The target, acyl-coenzyme A thioesterase 13 from Sapindales: MRMKEDDDALQASIKMLERTSKGVECSELEAITFQGIQAVELRTGFLRCYFVIPIHAADQDGNWHAGAIATLIDGLGALTVNSFTGKSKASVDLTISLYYSAKIQEEVEIEAKVVGSRGKLTSVLVEVKRKGNGELIALGKNWMTSKL

The starting design, a minibinder of 92 residues: HDDDADEVLEHLEDLARRFGFRFEIENFDPGDRTIELALRSDDRTVHVRVDFDAPGRITVRAFFDDDDDEDDAELVREVRRAVFRLFFVDRN

Computed backbone of the complex, before any changes:
């Protein structure tokens, strides 16, 4: 049974994503990285977004900069875990794998899902796929902990 | 290779200064492309390990000596993002 505090955590995550997508109350890197991101589904422990790669997140070749991909995966993973746990968690282990490039202004689908919870550890998987053909561009695995 | 590691350390030093921390290098091995850091203030320490040891893969691990609270989580997140920021720098 879901408690009222769990619903509050989800609403806080929703508002955080909305602020970050508009560049409000976030770092300059976050504002550039998350510009225009749209949550199409956000529920406890699950987030799905559509995202058009912003021009300012490009490397010199016009490809989506690897640091921007990593920042996005880190932020969306943490937000998804926070919607599940209701408490701040620190990342213990974050691994990001980059498989394919994507150009600025392409659209991607990002899915973050809590996939495990053992003791004080919560695990989230973040998949970044090219929207048109489902090609897996990047994958993030994040294990997060809190002291309880 | 070594130039990349030096840039990471410089940005982390600036970040630590911004948050009121000193950072100390606990292990730096350019051959293994691994950096281990401690970010210290008067009352807490955050340990960070960054590995660049595979093409297209970055692993960041963070460990805490004491309480895992919101401020520590934010600091670790900012450290990770400072490391990621280096991938925006044009090197060619």
């Amino acid at each position: 049974m879901r408690m009222k505090e769990d619903d509050d955590a989800l609403q806080a995550s929703i508002k955080m994503l909305e602020r970050t997508s508009k560049g409000v109350e976030c770092s300059e890197l976050e504002a550039i990285t998350f510009q225009g991101i749209q949550a199409v589904e956000l529920r406890t422990g699950f987030l799905r977004c559509y995202f058009v790669i912003p021009i300012h997140a490009a490397d010199q070749d016009g490809n989506w900069h690897a640091g921007a991909i990593a920042t996005l995966i880190d932020g969306l993973g943490a937000l998804t875990v926070n919607s599940f746990t209701g408490k701040s968690k620190a990342s213990v282990d974050l691994t990001i794998s980059l498989y394919y490039s994507a150009k600025i202004q392409e659209e991607v689908e990002i899915e973050a899902k809590v996939v495990g919870s053992r003791g004080k550890l919560t695990s989230v998987l973040v998949e970044v796929k090219r929207k048109g053909n489902g090609e897996l561009i990047a994958l993030g695995k994040n294990w997060m902990t809190s002291k309880l | 290779h070594d130039d990349d590691a030096d840039e990471v350390l410089e940005h982390l030093e600036d970040l630590a200064r911004r948050f009121g921390f000193r950072f100390e290098i606990e292990n730096f091995d350019p051959g293994d492309r691994t950096i281990e850091l401690a970010l210290r203030s008067d009352d807490r320490t955050v340990h960070v390990r960054v590995d660049f040891d595979a093409p297209g893969r970055i692993t960041v691990r963070a460990f805490f000596d004491d309480d895992d609270d919101e401020d520590d989580a934010e600091l670790v997140r900012e450290v990770r993002r400072a490391v990621f920021r280096l991938f925006f720098v044009d090197r060619n």

The site on the target combined a β-strand stretch, Ala90 to Leu98, with the helical residues Glu30, Ala66, Gly67, Ala70, Thr71 and Asp74. Loops contributed His65, Ser101 and Lys147.

All structures and binding changes described here were computed predictions, not experimental observations. Each step made one mutation in the working design, meaning the best binder up to that point.

## Step 1: Alanine 62 to lysine

Ala62 lay in the binder's fourth strand. The starting design could not be placed reliably on the target, so its contacts were unknown. The prediction for alanine 62 to lysine: worse. The variant's placement was uncertain too, leaving no contacts to explain the result, and alanine stayed.

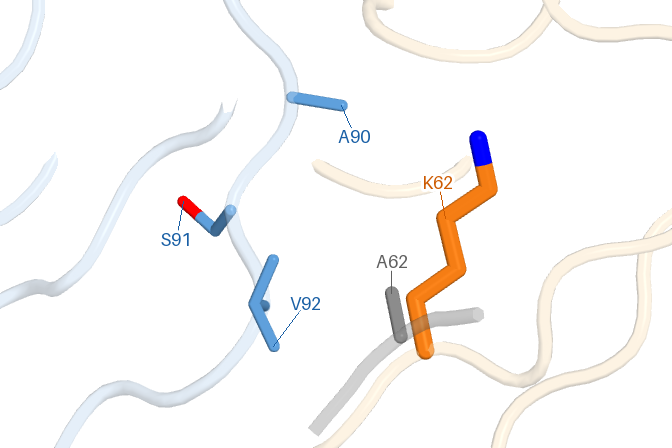
Alanine 62 to lysine near target Ala90, Ser91 and Val92, with the old side chain gray, the new one orange and target residues blue. Each close-up shows one of several predicted models, with close polar atoms joined by dashes; the text follows the consensus of the predictions, so the two can differ.

## Step 2: Phenylalanine 64 to tyrosine

Phe64 sat in the binder loop following the fourth strand, likewise without assignable contacts. Taken alone, phenylalanine 64 to tyrosine was predicted to give far tighter binding than the starting design.

The complex now had a well-defined arrangement. Tyr64 rested against target Ala90, Val92 and Leu148 and hydrogen-bonded to the backbone of target Ser91. Tyrosine differs from phenylalanine only by a hydroxyl, which probably supplied a directional anchor while the ring covered nonpolar surface. This variant became the working design.

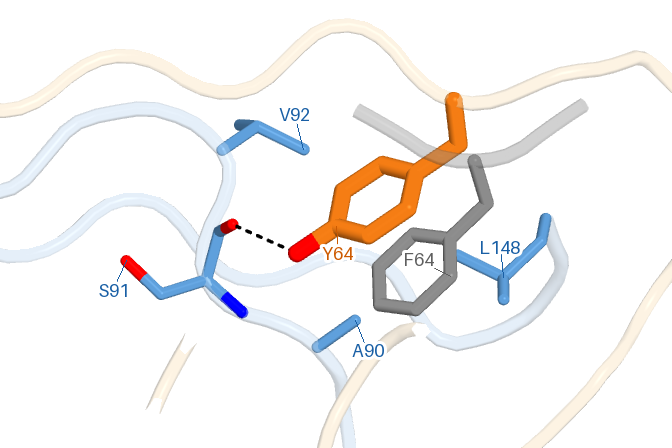
Phenylalanine 64 to tyrosine, with target Ala90, Ser91, Val92 and Leu148.

## Step 3: Alanine 62 to phenylalanine

In the new working design, Ala62 shared a backbone hydrogen bond with target Val92. Benchmarked against that design, the phenylalanine variant ranked far lower for predicted binding.

The backbone bond survived, but binder Tyr64 lost touch with target Val92, and binder Ala73 with target Ala90. The ring seemed to have pushed its neighbours off the target. Since lysine had also fared worse, position 62 probably had little room.

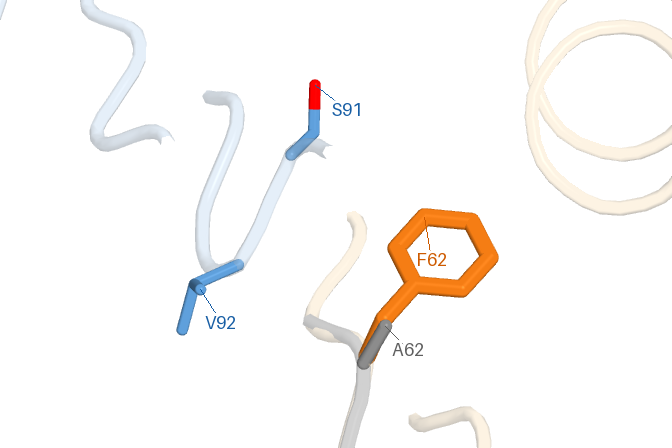
Alanine 62 to phenylalanine, beside target Ser91 and Val92.

## Step 4: Arginine 57 to histidine

Arg57, early in the binder's fourth strand, lay against target Thr95. Arginine 57 to histidine seemed to leave computed affinity where it was. His57 instead touched target Ser97 and hydrogen-bonded to it, so one contact plausibly made up for the other. The working design kept arginine.

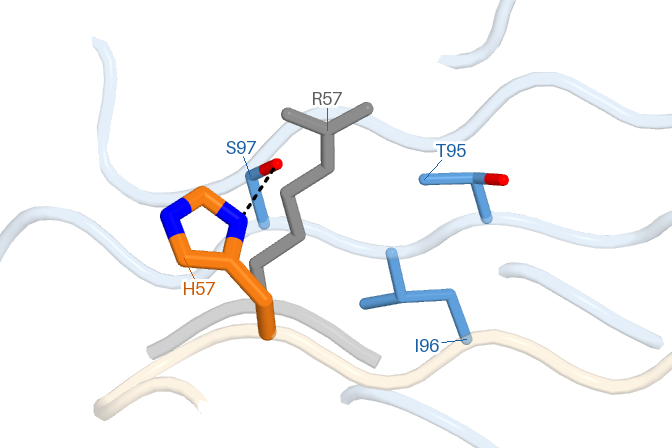
Arginine 57 to histidine, with target Thr95, Ile96 and Ser97.

## Step 5: Valine 60 to methionine

Val60, midway along the same binder strand, paired through its backbone with target Leu94. In terms of expected binding, valine 60 to methionine made the binder inferior to the working design.

The pairing held, and binder Arg80 and Phe84 even gained packing against target Asp74 and Thr71, respectively. The contacts thus did not explain the decline. One possibility was that valine, whose β-branched side chain favors extended backbones, supported the strand better than flexible methionine.

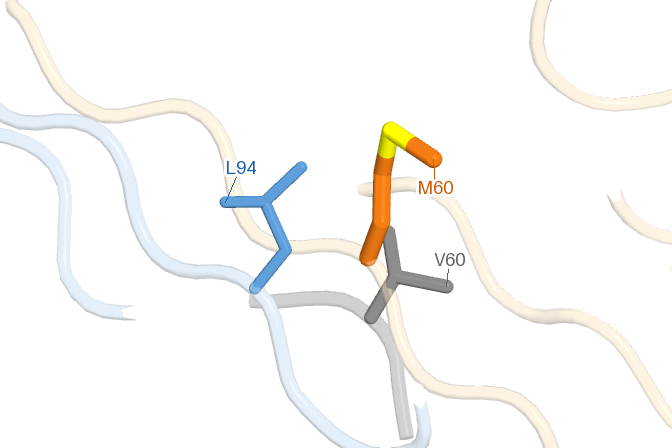
Valine 60 to methionine, next to target Leu94.

## Step 6: Arginine 61 to glutamine

Arg61, also in the binder's fourth strand, leaned on target Asp93 and formed a salt bridge with it. The prediction for arginine 61 to glutamine: no real difference.

Gln61 hydrogen-bonded to the same aspartate, while binder Phe88 lost contact with target Ala70. A neutral polar partner apparently could stand in for the charged one. The mutation was not carried forward.

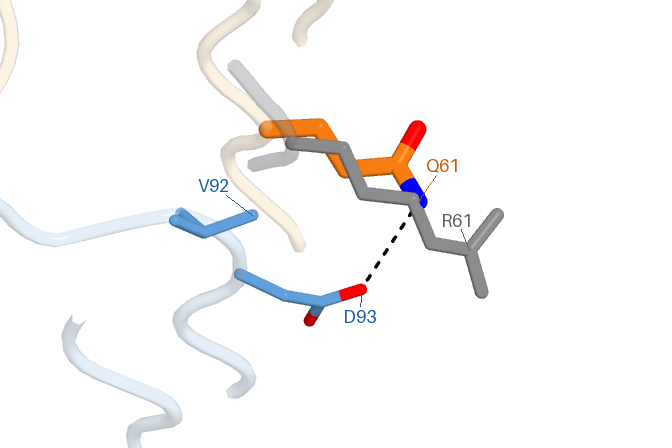
Arginine 61 to glutamine, with target Val92 and Asp93.

## Step 7: Arginine 61 to lysine

This mutation kept the positive charge of the binder residue that bridged to target Asp93. Taken alone, the lysine variant was expected to bind about as tightly as the working design.

Lys61 still touched that aspartate, though without the salt bridge, and binder Phe88 again parted from target Ala70. Together with glutamine, this suggested that the salt bridge was dispensable. With nothing gained, arginine stayed.

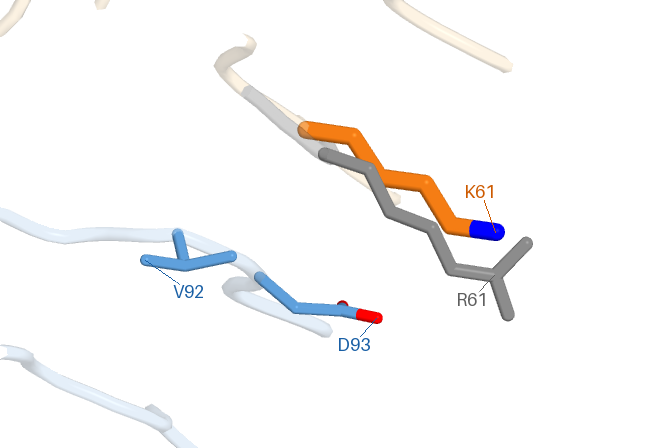
Arginine 61 to lysine, with target Val92 and Asp93.

## Step 8: Valine 89 to proline

Val89, in the loop at the binder's C-terminal end, had no lasting contact with the target. Benchmarked against the working design, the proline variant ranked about equally for modelled binding.

Pro89 made no lasting contact either, but nearby binder residues shifted. Phe84 traded target Leu94 for Thr71, Phe87 reached target Ala66, and Phe88 left target Ala70 and Leu98 for His65. Gains and losses may have cancelled, and valine was retained.

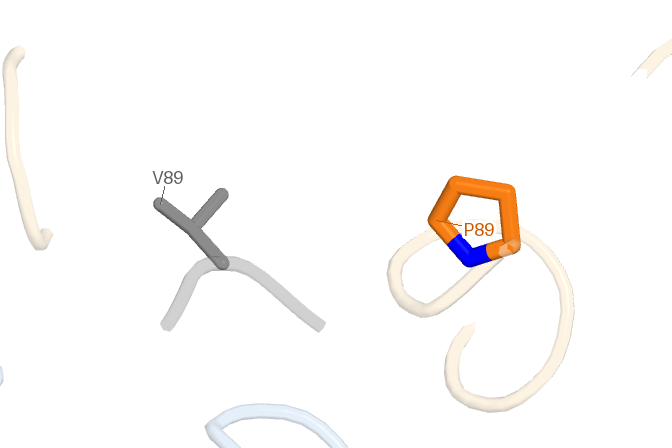
Valine 89 to proline, with the old binder laid onto the new pose and no target residue close enough to draw.

## Step 9: Phenylalanine 84 to isoleucine

Phe84, on the binder's second helix, nestled among target Ala70, Asp74, Leu94 and Ile96, spanning the helical and strand parts of the site. Phenylalanine 84 to isoleucine appeared to leave predicted affinity far lower.

The variant could no longer be positioned with confidence. Isoleucine is shorter, β-branched and less suited to helices, so it probably could not fill the space the ring had occupied.

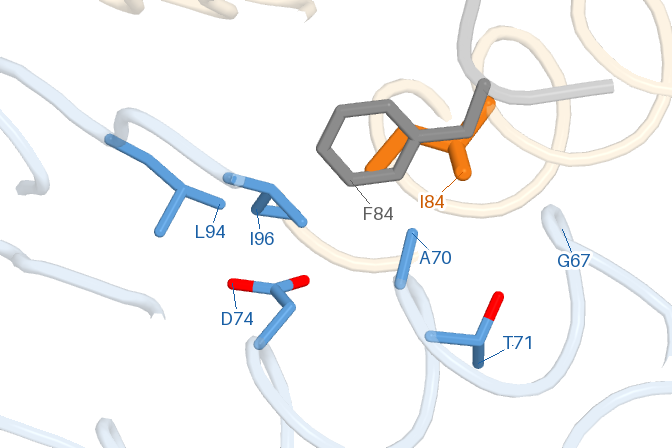
Phenylalanine 84 to isoleucine, among target residues including Ala70, Asp74, Leu94 and Ile96.

## Step 10: Arginine 81 to proline

Arg81, on the same binder helix, formed a salt bridge with target Glu30. In terms of computed binding, arginine 81 to proline made the binder far inferior to the working design.

Pro81 touched target Leu29 and Thr71, and the bridge was gone. Among other shifts, binder Phe84 moved off target Leu94 and Ile96 onto Gly67 and Thr71. Proline lacks the amide hydrogen that helical bonding needs, so a distorted helix may have compounded the loss of charge.

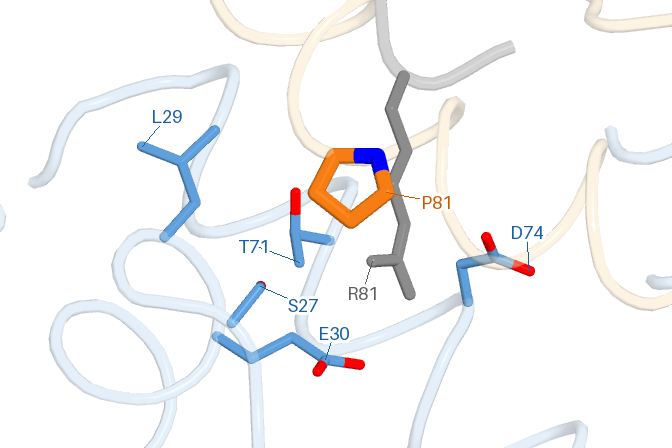
Arginine 81 to proline, near target Ser27, Leu29, Glu30, Thr71 and Asp74.

## Step 11: Phenylalanine 84 to leucine

Leucine next replaced the binder ring that lay among target Ala70, Asp74, Leu94 and Ile96. The prediction for phenylalanine 84 to leucine: worse.

Leu84 reached only target Ala70 and Ile96. Binder Tyr64 also lost target Val92, and binder Phe88 lost target Gly67. Leucine cost less than isoleucine, perhaps because it suits a helix better, but neither seemed to match the breadth of the aromatic ring.

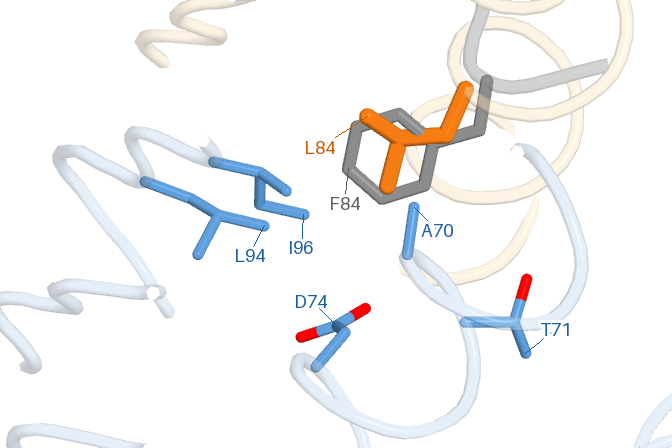
Phenylalanine 84 to leucine, with target Ala70, Thr71, Asp74, Leu94 and Ile96.

## Step 12: Threonine 59 to leucine

Thr59, in the binder's fourth strand, hydrogen-bonded to target Thr95. Taken alone, the leucine variant was predicted to bind far less tightly than the working design.

No dependable arrangement of the complex emerged. Leucine removed both the hydroxyl and the strand-favoring β-branch, and either loss could have weakened the pairing with the target.

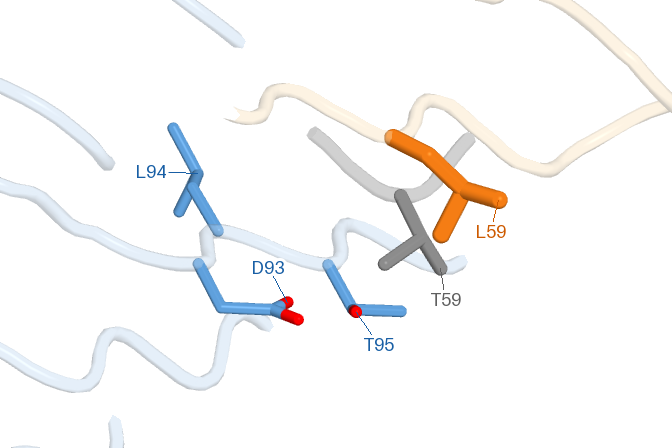
Threonine 59 to leucine, beside target Asp93, Leu94 and Thr95.

## Step 13: Arginine 57 to phenylalanine

Binder Arg57, still resting on target Thr95, was exchanged for a nonpolar ring. Benchmarked against the working design, this variant ranked far lower for predicted binding.

Its position on the target became uncertain. Histidine had been tolerated, so neither a ring nor the loss of arginine was a sufficient explanation. More likely the position needed a polar side chain near the hydroxyls of target Thr95 and Ser97.

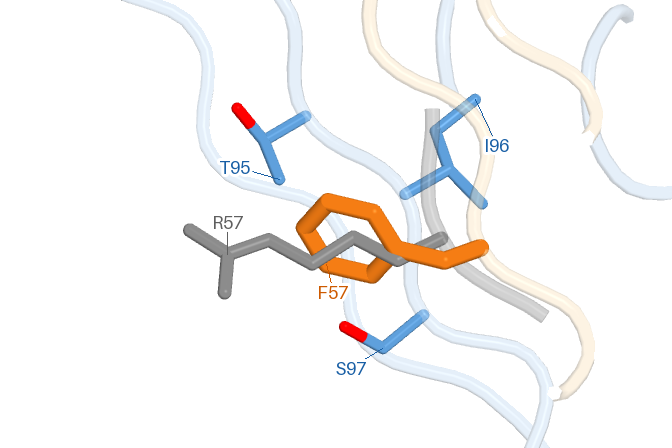
Arginine 57 to phenylalanine, with target Thr95, Ile96 and Ser97.

## Step 14: Isoleucine 58 to glutamate

Ile58, in the binder's fourth strand, bonded backbone to backbone with target Ile96. Isoleucine 58 to glutamate seemed to leave modelled affinity far lower.

The variant lacked a reliable placement. Side chains alternate sides along a strand, so position 58 presumably pointed away from its polar neighbours into a nonpolar environment, where a charge would be costly to bury.

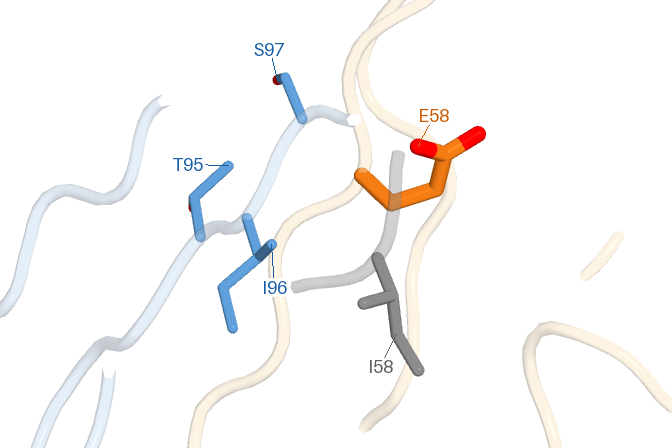
Isoleucine 58 to glutamate, with the variant laid onto the earlier design's pose beside target Thr95, Ile96 and Ser97.

## Step 15: Arginine 91 to proline

Arg91, in the binder's terminal loop, made no persistent contact with the target. In terms of expected binding, arginine 91 to proline made the binder superior to the working design.

Pro91 settled against target Leu98. Binder Asp90 now touched that leucine too and hydrogen-bonded to target Ser101, while binder Phe88 gained target Ile96 and gave up Gly67. Proline restricts backbone motion and may have held the tail in a shape that fitted the target. The mutation joined Tyr64 in the working design.

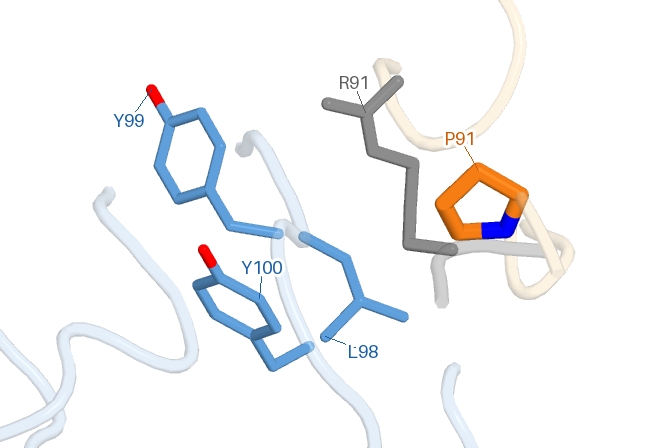
Arginine 91 to proline, near target Leu98, Tyr99 and Tyr100.

## Step 16: Glycine 56 to arginine

Gly56, in the loop entering the binder's fourth strand, shared a backbone hydrogen bond with target Leu98. The prediction for glycine 56 to arginine: worse.

Arg56 kept that bond and also lay against the leucine, and binder Arg80 reached target Leu94. However, binder Asp90 lost target Leu98 and Ser101, and binder Phe84 lost target Asp74. The long side chain may have competed with the tail for the same surface.

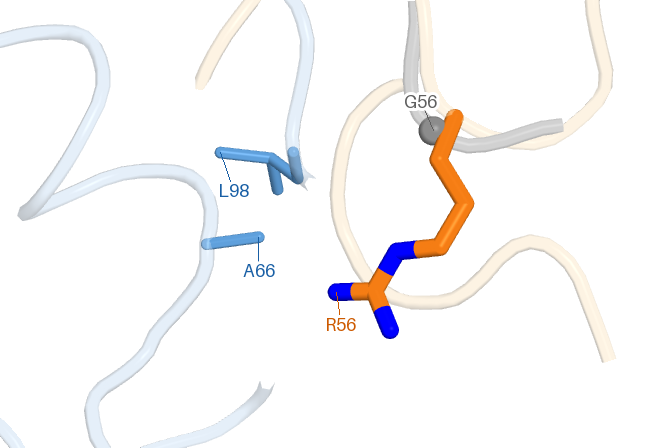
Glycine 56 to arginine, with target Ala66 and Leu98.

## Step 17: Arginine 80 to tyrosine

Arg80, on the binder's second helix, formed a salt bridge with target Asp74. Taken alone, the tyrosine variant was computed to bind far less tightly than the working design.

Tyr80 hydrogen-bonded to target Asp74 and pressed against it and target Ser91 and Leu94. Meanwhile binder Phe84 lost that aspartate, and binder Phe88 left target Ala66 and Ala70 for His65. The new contacts apparently could not repay the lost charge pairing and the disturbed phenylalanines.

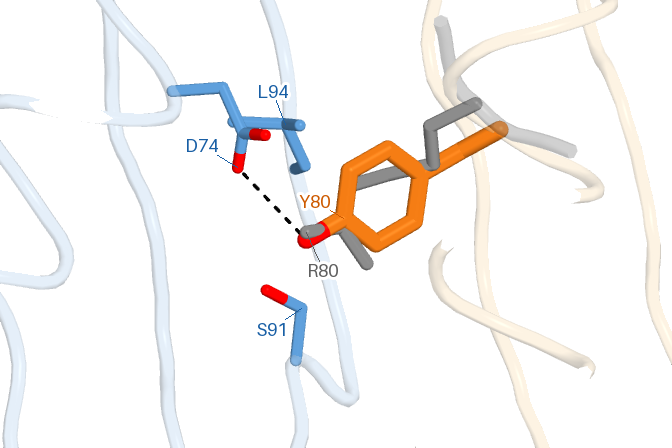
Arginine 80 to tyrosine, with target Asp74, Ser91 and Leu94.

## The final design and the target's preferences

The best design overall combined phenylalanine 64 to tyrosine with arginine 91 to proline. It ranked far above the start for predicted binding, with a confidently modelled interface.

Its sequence: HDDDADEVLEHLEDLARRFGFRFEIENFDPGDRTIELALRSDDRTVHVRVDFDAPGRITVRAFYDDDDDEDDAELVREVRRAVFRLFFVDPN

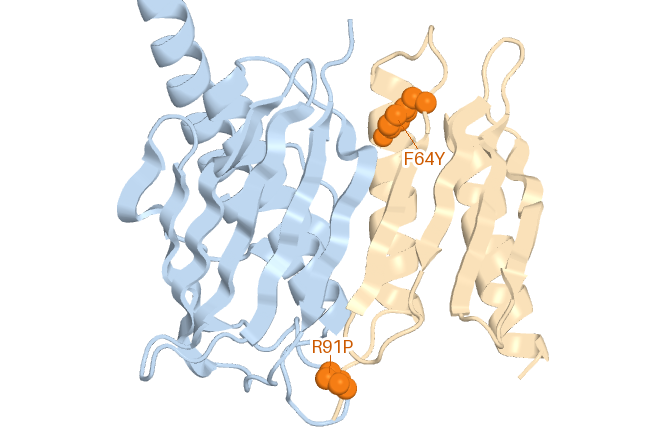
The final complex, with the target pale blue, the binder pale orange and the side chains that differ from the start as orange spheres.

The predictions favored a binder strand paired with the target's, joining the backbones of binder Gly56, Ile58, Val60 and Ala62 to target Leu98, Ile96, Leu94 and Val92, respectively. They preferred small residues at 56 and 62 and β-branched nonpolar ones at 58 and 60. The intervening positions suited polar side chains: threonine at 59 for target Thr95, arginine or histidine at 57, and arginine, lysine or glutamine at 61 for target Asp93.

On the binder's second helix, they favored phenylalanine at 84 to span the target's helix and strand, and arginine at 80 opposite target Asp74. In the final complex, binder Arg77 supplied the salt bridge to target Glu30, while binder Arg81 rested on target Thr71. In the loops, they favored tyrosine at 64, bonded to the backbone of target Ser91, and proline at 91, gathered with binder Phe88 and Asp90 around target Leu98.

The predictions disfavored bulk at binder positions 56 and 62, nonpolar replacements at 57 and 59, glutamate at 58, methionine at 60, tyrosine at 80, proline at 81 and smaller aliphatic side chains at 84. They also gave no reward for new contacts that came at the expense of well-fitted neighbours.